# Side-chain swaps in a nanobody designed against archaeal elongation factor 1-beta

The starting design is a 122-residue nanobody (VHH) modelled against elongation factor 1-beta from Archaea. All structures here are computed, and every effect on binding reflects a prediction model's judgement of the interface, not a measurement.

Target sequence: MGTALLKIKVMPESPETNLEELQEKAKEILEKNSAKGIKFDIEPIAFGLKSLIIGFGVDESQELEPIENALKSMENISSSEVIDMRRAIE

Starting nanobody: QVQLVESGGGLVQAGGSLRLSCAASGSDSSSDDWGWYRQAPGKQRELVAVILSEGVTIYADSVEGRSTISSDNAKNTVYLQLSSLKPEDTAVYYCNAAVKNSDDYSDFDEYWGQGTQVTVSS

Folding the sequences together gives this model.
């Protein structure tokens, strides 16, 4: 029994996309799915654009697909991809 | 030194389509990230579309659903397909390339083309 640690990178749909709103929606999704240690970072990219990096942990026995699908279904994003997945060492 | 040359501009009727091309050349000419900007008379330059190295595309709201950015890395070329053109799309379109100096996205050089005129008649 252990914890899976994930990082998901969310790219906005446009330069006008409100990343704070995306962050709030993502937080709601993650809390409903019993995620822990939820952390958000804003990462600058070229052309004055920014991405949202979402970090969280979930029990290894939990299905990840519903969480990934819910994040991918958020409005006003271009993409949502898992960029890191590790086991926490206990 | 990176040199960018745009082409494909011209006069087109409203409702029409146009494909812009931007070719990169010179030393260090490989680019991972591309952008198209435009500047209409009397307005500030604005971002139109971006394609990033991982294939992610981002579009300004004003052209969403009417434009497609794509790249051909073997030719060091980026394209912007514009459709359902409106008179307000009249502008000089500029290609822009970002070349990373390191793994940090905040550390990059930007290169600009000379621009290509697009004129949409009503």
């Amino acid at each position: 029994m252990g914890t899976a640690l994930l990082k998901i990178k969310v790219m906005p749909e446009s330069p006008e996309t409100n990343l704070e709103e995306l962050q709030e929606k993502a937080k709601e999704i993650l809390e409903k799915n019993s995620a822990k240690g939820i952390k958000f970072d804003i990462e600058p990219i070229a052309f004055g654009l920014k991405s949202l990096i979402i970090g969280f942990g979930v029990d290894e026995s939990q299905e990840l697909e519903p969480i990934e699908n819910a994040l991918k279904s958020m409005e006003n994003i271009s993409s949502s991809e898992v960029i890191d997945m590790r086991r926490a060492i206990e | 030194q990176v040199q960018l040359v745009e082409s494909g501009g011209g006069l087109v009727q409203a409702g029409g389509s146009l494909r812009l091309s931007c070719a990169a050349s010179g030393s260090d000419s490989s680019s991972d990230d591309w952008g198209w900007y435009r500047q209409a008379p009397g307005k500030q330059r604005e971002l139109v579309a971006v394609i990033l190295s991982e294939g992610v595309t981002i579009y300004a709201d004003s052209v969403e659903g009417r434009s497609t950015i794509s790249s051909d890395n073997a030719k060091n070329t980026v394209y912007l397909q514009l459709s359902s053109l409106k008179p307000e799309d009249t502008a000089v379109y500029y290609c822009n390339a970002a070349v990373k100096n390191s793994d940090d996205y905040s550390d990059f050089d930007e290169y600009w083309g000379q621009g290509t005129q697009v004129t949409v008649s009503s």

Residues are numbered sequentially along each chain, not by an antibody scheme. The nanobody surrounds the target's loop residue Phe47 with Asp33 of CDR1, Val50 of CDR2, Asn96 and Ala98 of CDR3, and framework Tyr37. Its Tyr105 rests against the target's Ile45.

CDR2 and the framework cover the adjoining surface. The binder's Leu52 and Val56 meet target Met11, Leu47 meets Pro15 and Leu49, Ile58 meets Ser14 and Leu49, and Thr57 makes a backbone hydrogen bond to Ser78. The binder's Asp61 hydrogen-bonds to target Ser14, while Asp61 and Glu64 lie near the target's like-charged Glu16 and Glu13, respectively.

Each candidate carries swaps in the binder and is compared with the running best, initially the starting design.

## Lys100Arg + Phe108Trp

The short version for Lys100Arg + Phe108Trp is likely better binding. Position 100 of CDR3 makes no lasting contact with either side chain. Phe108 only grazes the target's Ala46, whereas tryptophan lies against both Ile45 and Ala46. The broader ring plausibly buries more of this nonpolar strand, although the swaps are not separated here. The binder loses Thr57's hydrogen bond and Glu64's packing against target Glu13, but both swaps are carried forward.

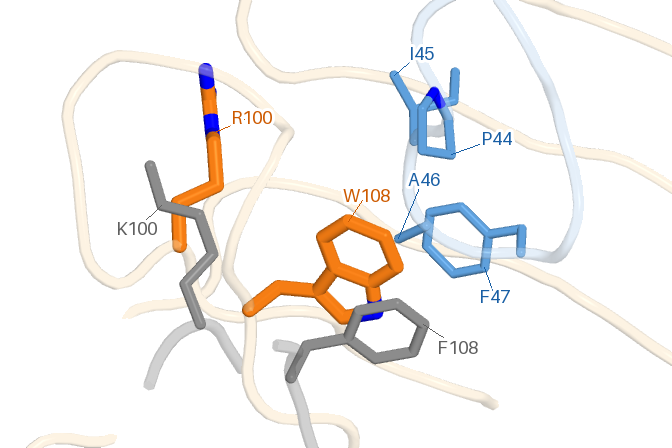
Phe108Trp and Lys100Arg with target Pro44 to Phe47, showing old side chains in gray, new ones in orange and target residues in blue. Only one of the repeated predictions is pictured each time, with dashes for its possible hydrogen bonds; the description keeps to bonds found in a majority of the models.

## Asp33Ala + Ile58Pro

For Asp33Ala + Ile58Pro, the predicted call is greatly reduced binding. Asp33 had touched the target's Phe47, and Ile58 its Ser14 and Leu49, but the candidate cannot be placed reliably. Proline removes a backbone NH and may distort the CDR2 strand, though either swap could be responsible.

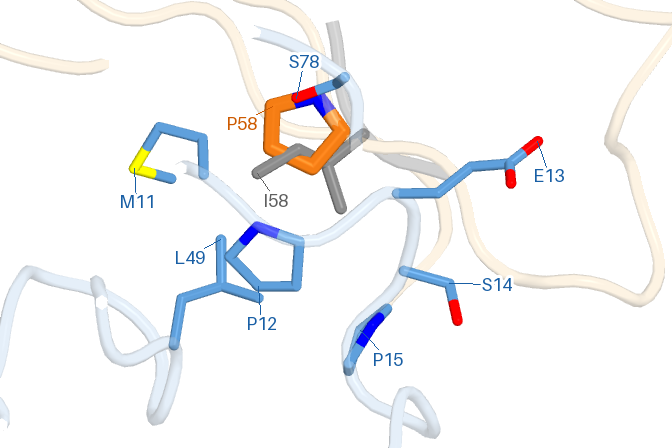
Ile58Pro with target Met11 to Pro15, Leu49 and Ser78.

## Tyr59Val

The binder bearing Tyr59Val is expected to stick better than the running best. In CDR2, tyrosine only brushes target Glu13, Ser14 and Pro15; with valine, the main chain hydrogen-bonds to that of Glu13. The binder's Thr57 regains its bond to Ser78, and Ile58 extends to target Pro12 and Pro15. A compact, strand-favoring residue may seat this whole segment more closely. Val59 is kept.

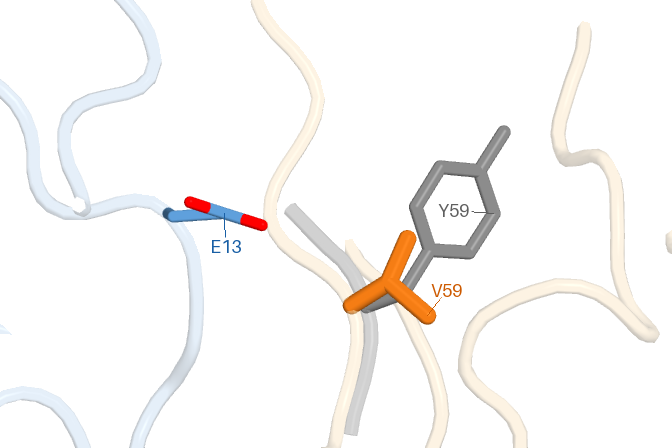
Tyr59Val beside target Glu13.

## Ala98Phe + Tyr105Asp

Carrying Ala98Phe + Tyr105Asp, the binder is predicted to bind far worse. Phe98 adds target Ala46 to the Phe47 contact that alanine made, but Asp105 gives up tyrosine's hold on Ile45. The binder's Trp108 also leaves Ile45, and Leu47 leaves Pro15. Crowding at 98, loss of the ring at 105, or both may unsettle CDR3.

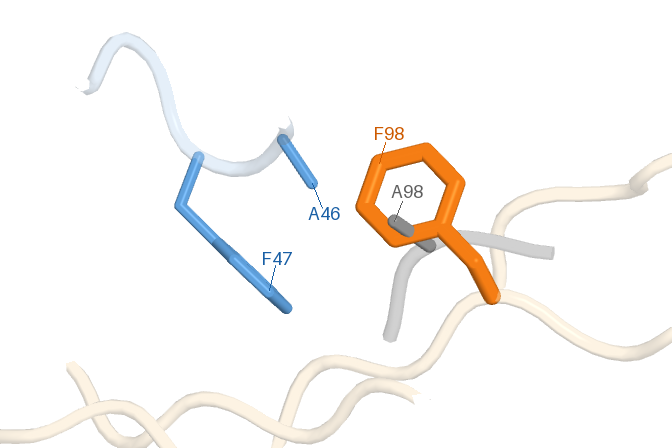
Ala98Phe with target Ala46 and Phe47.

## Ile58Gln + Val59Tyr

Against the running best, Ile58Gln + Val59Tyr computes as strongly negative for binding. No dependable pose remains to show Ile58's contacts with target Pro12, Ser14, Pro15 and Leu49, or Val59's bond to Glu13. Polar glutamine seems ill suited to that largely nonpolar patch, but the candidate also undoes a favorable swap.

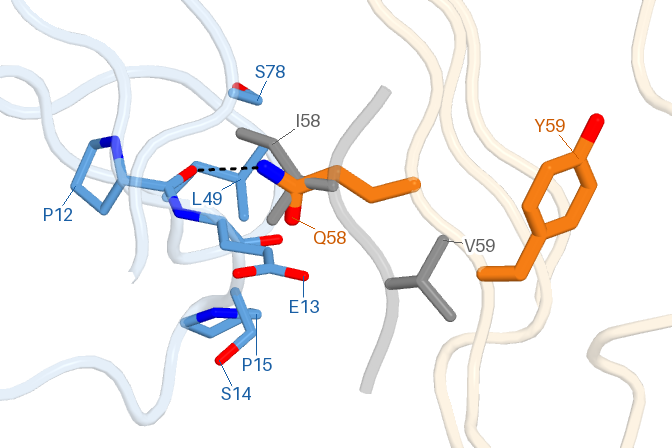
Ile58Gln and Val59Tyr with target Pro12 to Pro15, Leu49 and Ser78.

## Gly35Arg + Glu110Tyr

Gly35Arg + Glu110Tyr likely means much worse binding. Gly35 in CDR1 and Glu110 in CDR3 both lie at the fringe of the target's Phe47, and the candidate has no trustworthy placement. Replacing glycine with a long, charged side chain may take space the ring needs, though tyrosine's share is unknown.

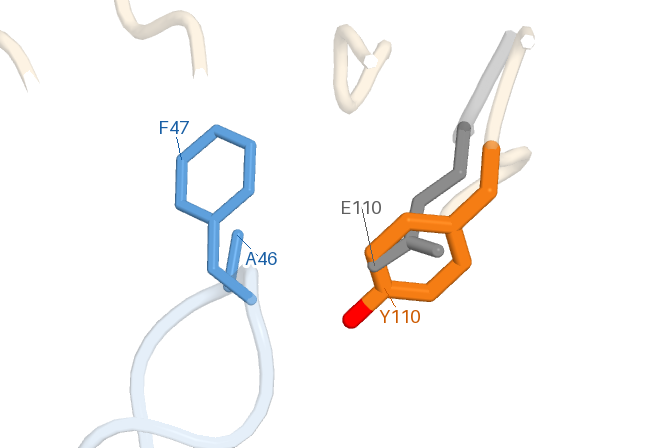
Glu110Tyr, laid onto the earlier design's pose, with target Ala46 and Phe47.

## Ser53Thr + Ser102Ala

The prediction for Ser53Thr + Ser102Ala is enhanced binding. Neither position, in CDR2 and CDR3 respectively, engages the target consistently before or after. The binder's Asp33 gains contact with target Ala46, which hints at a loop adjustment, but the contacts do not really explain the result. Both swaps join the running best.

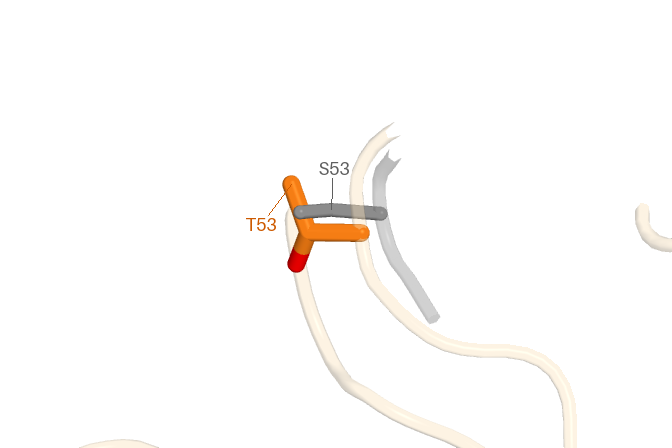
Ser53Thr, with no target residue close enough to be drawn.

## Ala98Thr + Trp108Phe

With Ala98Thr + Trp108Phe, the binder is expected to stick far less well than the running best. Ala98 had met the target's Phe47, and Trp108 its Ile45 and Ala46; now the pose is uncertain. Branched threonine may fit poorly beside Phe47, while phenylalanine offers less surface than tryptophan.

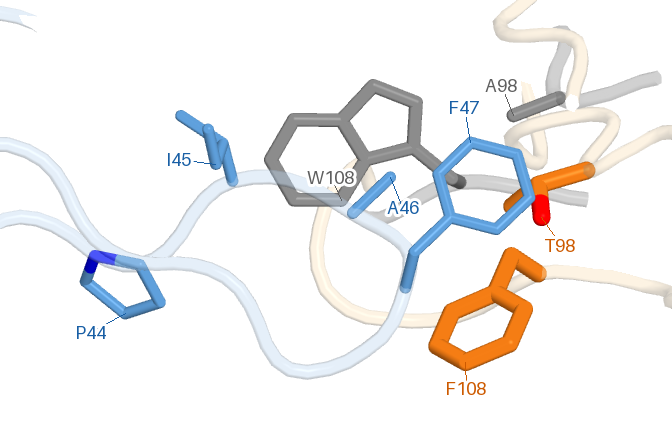
Trp108Phe and Ala98Thr with target Pro44 to Phe47.

## Trp108Val

Carrying Trp108Val alone, the binder is predicted to bind much worse, and it finds no convincing position on the target. Valine is hydrophobic but probably too short to cover target Ile45 and Ala46 as the indole ring does, suggesting that reach matters here.

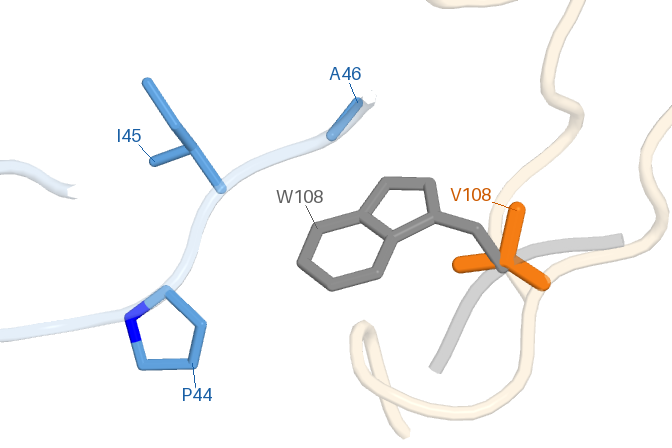
Trp108Val, laid onto the earlier design's pose, with target Pro44, Ile45 and Ala46.

## Val59Tyr

The computed outcome of Val59Tyr alone is strongly negative for binding. The main-chain bond to target Glu13 survives, so that bond cannot by itself explain valine's advantage. The binder's Ile58 loses target Pro12 and Asp33 loses Ala46, suggesting that the larger ring disturbs how neighboring surfaces meet.

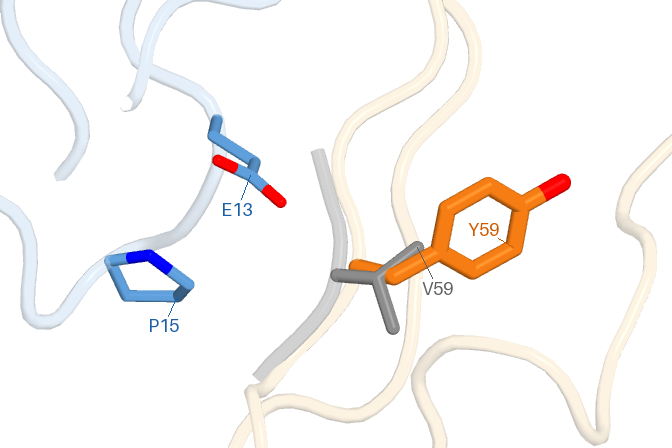
Val59Tyr with target Glu13 and Pro15.

## Trp34Val

In short, Trp34Val on this running best likely gives far worse binding. Trp34 in CDR1 only skims the target's Phe47, yet the candidate cannot be positioned with confidence. So slight a contact does not explain the loss, and an effect within this particular nanobody is possible.

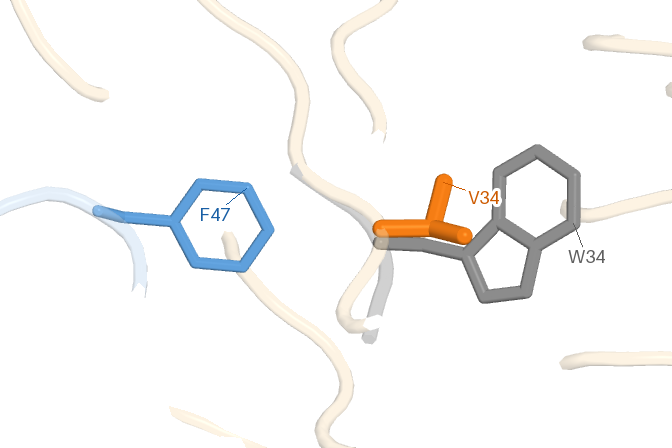
Trp34Val, laid onto the earlier design's pose, with target Phe47.

## Val59Tyr + Ser106Asp

For Val59Tyr + Ser106Asp, the predicted call is reduced binding. Tyr59 again keeps the main-chain bond to target Glu13, and position 106 in CDR3 makes no persistent contact as serine or aspartate. The drop is milder than with Val59Tyr alone, so Asp106 may compensate somewhat, although no contact shows how.

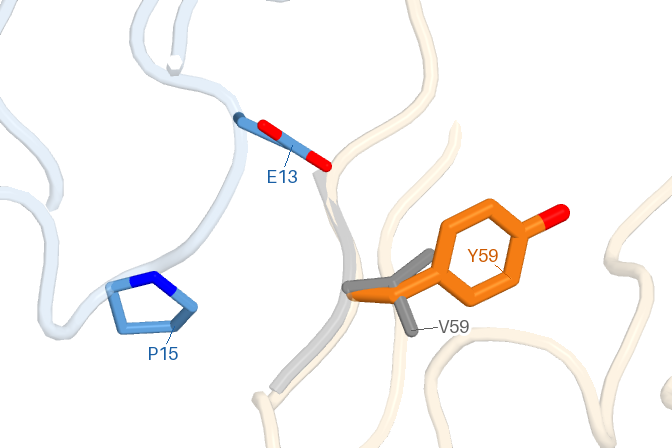
Val59Tyr with target Glu13 and Pro15.

## Asn96Val + Ser106Asp

The binder bearing Asn96Val + Ser106Asp is expected to stick better than the running best. Val96 retains asparagine's contact with target Phe47 but offers the ring a hydrocarbon surface in place of a polar amide. Asp106 now reaches target Pro44, which serine did not, while the binder's Asp33 leaves Phe47. Either swap could contribute, and both are carried forward.

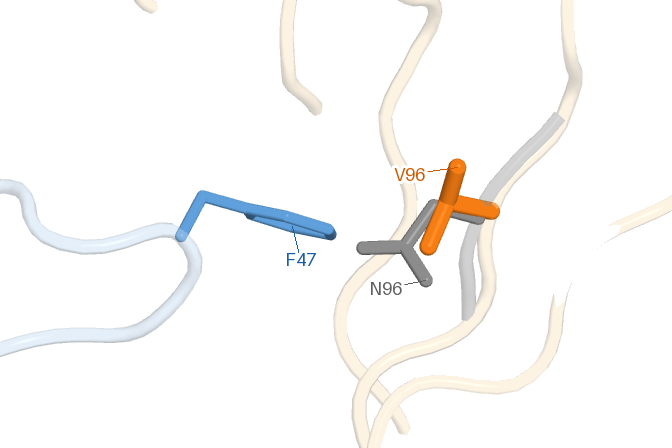
Asn96Val beside target Phe47.

## Trp34Val

Carrying Trp34Val on the updated running best, the binder is predicted to bind better. Valine, like tryptophan, makes only glancing contact with target Phe47, so the interface offers no explanation. The same swap fared far worse before Val96 and Asp106 were present, indicating that its computed effect depends on the surrounding sequence. Val34 is kept.

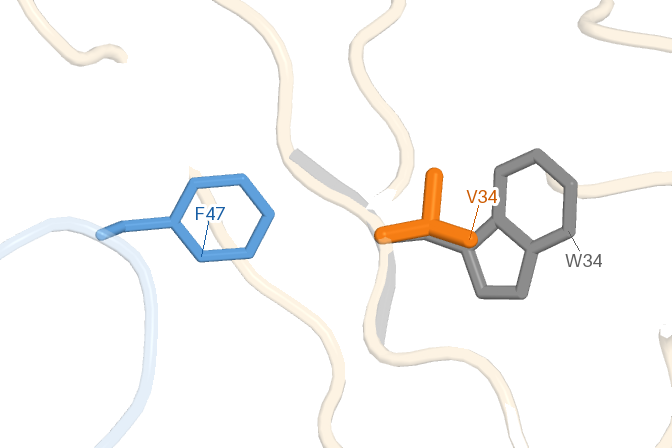
Trp34Val beside target Phe47.

## Gly35Trp + Ala98Ser

Set against the running best, Gly35Trp + Ala98Ser computes as strongly unfavorable for binding. Both positions border the target's Phe47, Gly35 lightly and Ala98 directly, and no reliable complex emerges. Tryptophan may fill the ring's space, and serine adds polarity beside it; their effects cannot be separated.

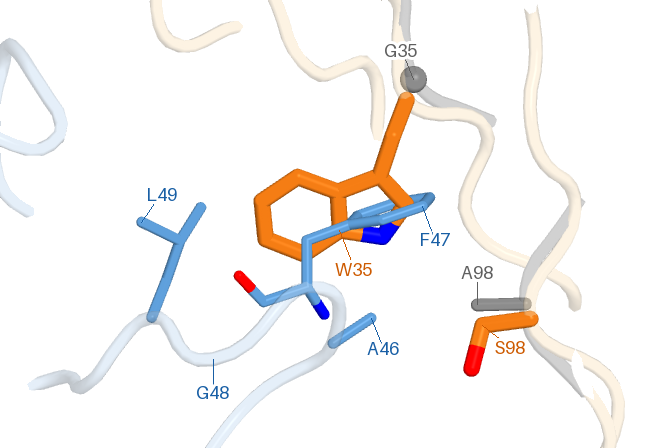
Ala98Ser and Gly35Trp, laid onto the earlier design's pose, with target Ala46, Phe47, Gly48 and Leu49.

## Asp33Met + Val56Ile

The short version for Asp33Met + Val56Ile is likely worse binding. Met33 spreads across target Ile45, Ala46 and Phe47, where aspartate met only Ala46, and Ile56 adds target Ser79 to valine's Met11 contact. However, the binder's Ile58 loses Pro12, and Asp106 and Trp108 both lose Pro44. The larger side chains may gain locally at the expense of the overall fit.

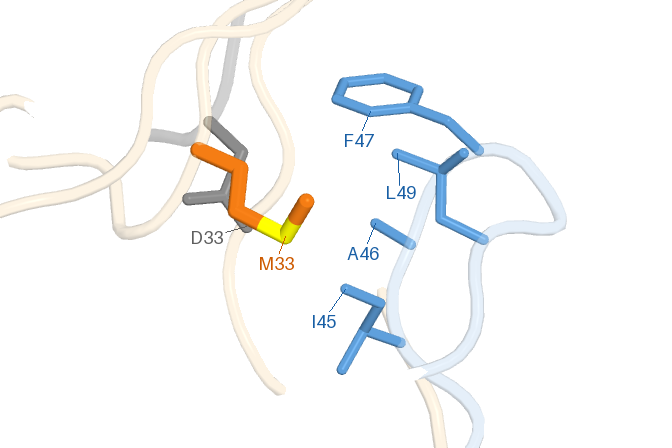
Asp33Met with target Ile45, Ala46, Phe47 and Leu49.

## Asp33Ile

Asp33Ile is predicted to reduce binding sharply. Isoleucine trades aspartate's contact with target Ala46 for Phe47. The binder's Val56 moves from Met11 to Ser78 and Ser79, Thr57 loses its hydrogen bond, Leu47 leaves Leu49, and Glu54 approaches the target's like-charged Glu81. A branched hydrophobic residue here appears to shift the binder out of register.

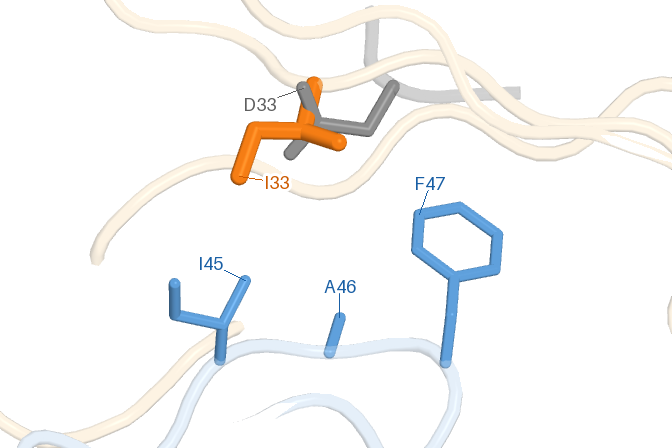
Asp33Ile with target Ile45, Ala46 and Phe47.

## Val56Ser + Trp108Val

With Val56Ser + Trp108Val, the binder is expected to stick much less well than the running best. Ser56 exchanges contact with target Met11 for a hydrogen bond to Ser79, and the binder's Arg100 bonds to the Ile45 backbone. Val108, however, loses tryptophan's coverage of target Pro44, Ile45 and Ala46, and Asp106 leaves Pro44. The new hydrogen bonds apparently cannot replace the lost packing, consistent with the result for Trp108Val alone.

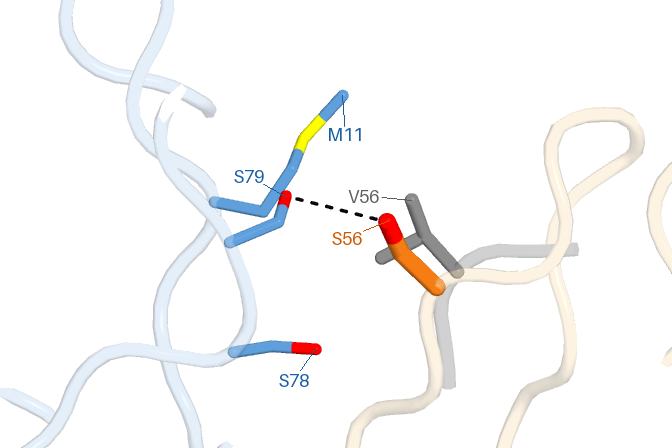
Val56Ser with target Met11, Ser78 and Ser79.

## The resulting design

The best design overall carries Trp34Val + Ser53Thr + Tyr59Val + Asn96Val + Lys100Arg + Ser102Ala + Ser106Asp + Phe108Trp. Its interface is confidently modelled, and it is predicted to bind far better than the starting design.

Final nanobody: QVQLVESGGGLVQAGGSLRLSCAASGSDSSSDDVGWYRQAPGKQRELVAVILTEGVTIVADSVEGRSTISSDNAKNTVYLQLSSLKPEDTAVYYCVAAVRNADDYDDWDEYWGQGTQVTVSS

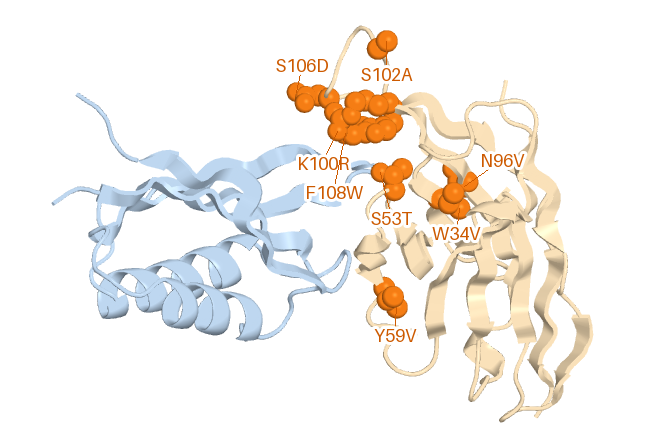
The whole final complex, with the target in pale blue, the binder in pale orange and side chains that differ from the start as orange spheres.

## What this target wants from a binder

The predictions favor a close-fitting, mostly nonpolar cradle for the target's Phe47, formed by the binder's Tyr37, Leu47, Val50, Val96 and Ala98. Every candidate that enlarges Gly35 or Ala98 fares far worse, though always with a second swap. Beside this cradle, the target's Pro44 to Ala46 strand favors a broad aromatic residue, Trp108, with Asp106 alongside. Aspartate is preferred to the hydrophobic replacements tried at binder position 33.

Along CDR2, the predictions favor Val56 against target Met11, Ile58 against Pro12, Ser14, Pro15 and Leu49, and compact Val59. Backbone hydrogen bonds link Thr57 and Val59 to target Ser78 and Glu13, and the binder's Asp61 bonds to Ser14 and Glu16. The like-charge pairings at Asp61 and Glu64 remain untested.

The predictions argue against shrinking Trp108, restoring Tyr59 and, less conclusively, placing proline or glutamine at 58. They also caution against adding local contacts that displace established ones, and against assuming that a swap such as Trp34Val behaves alike in every background.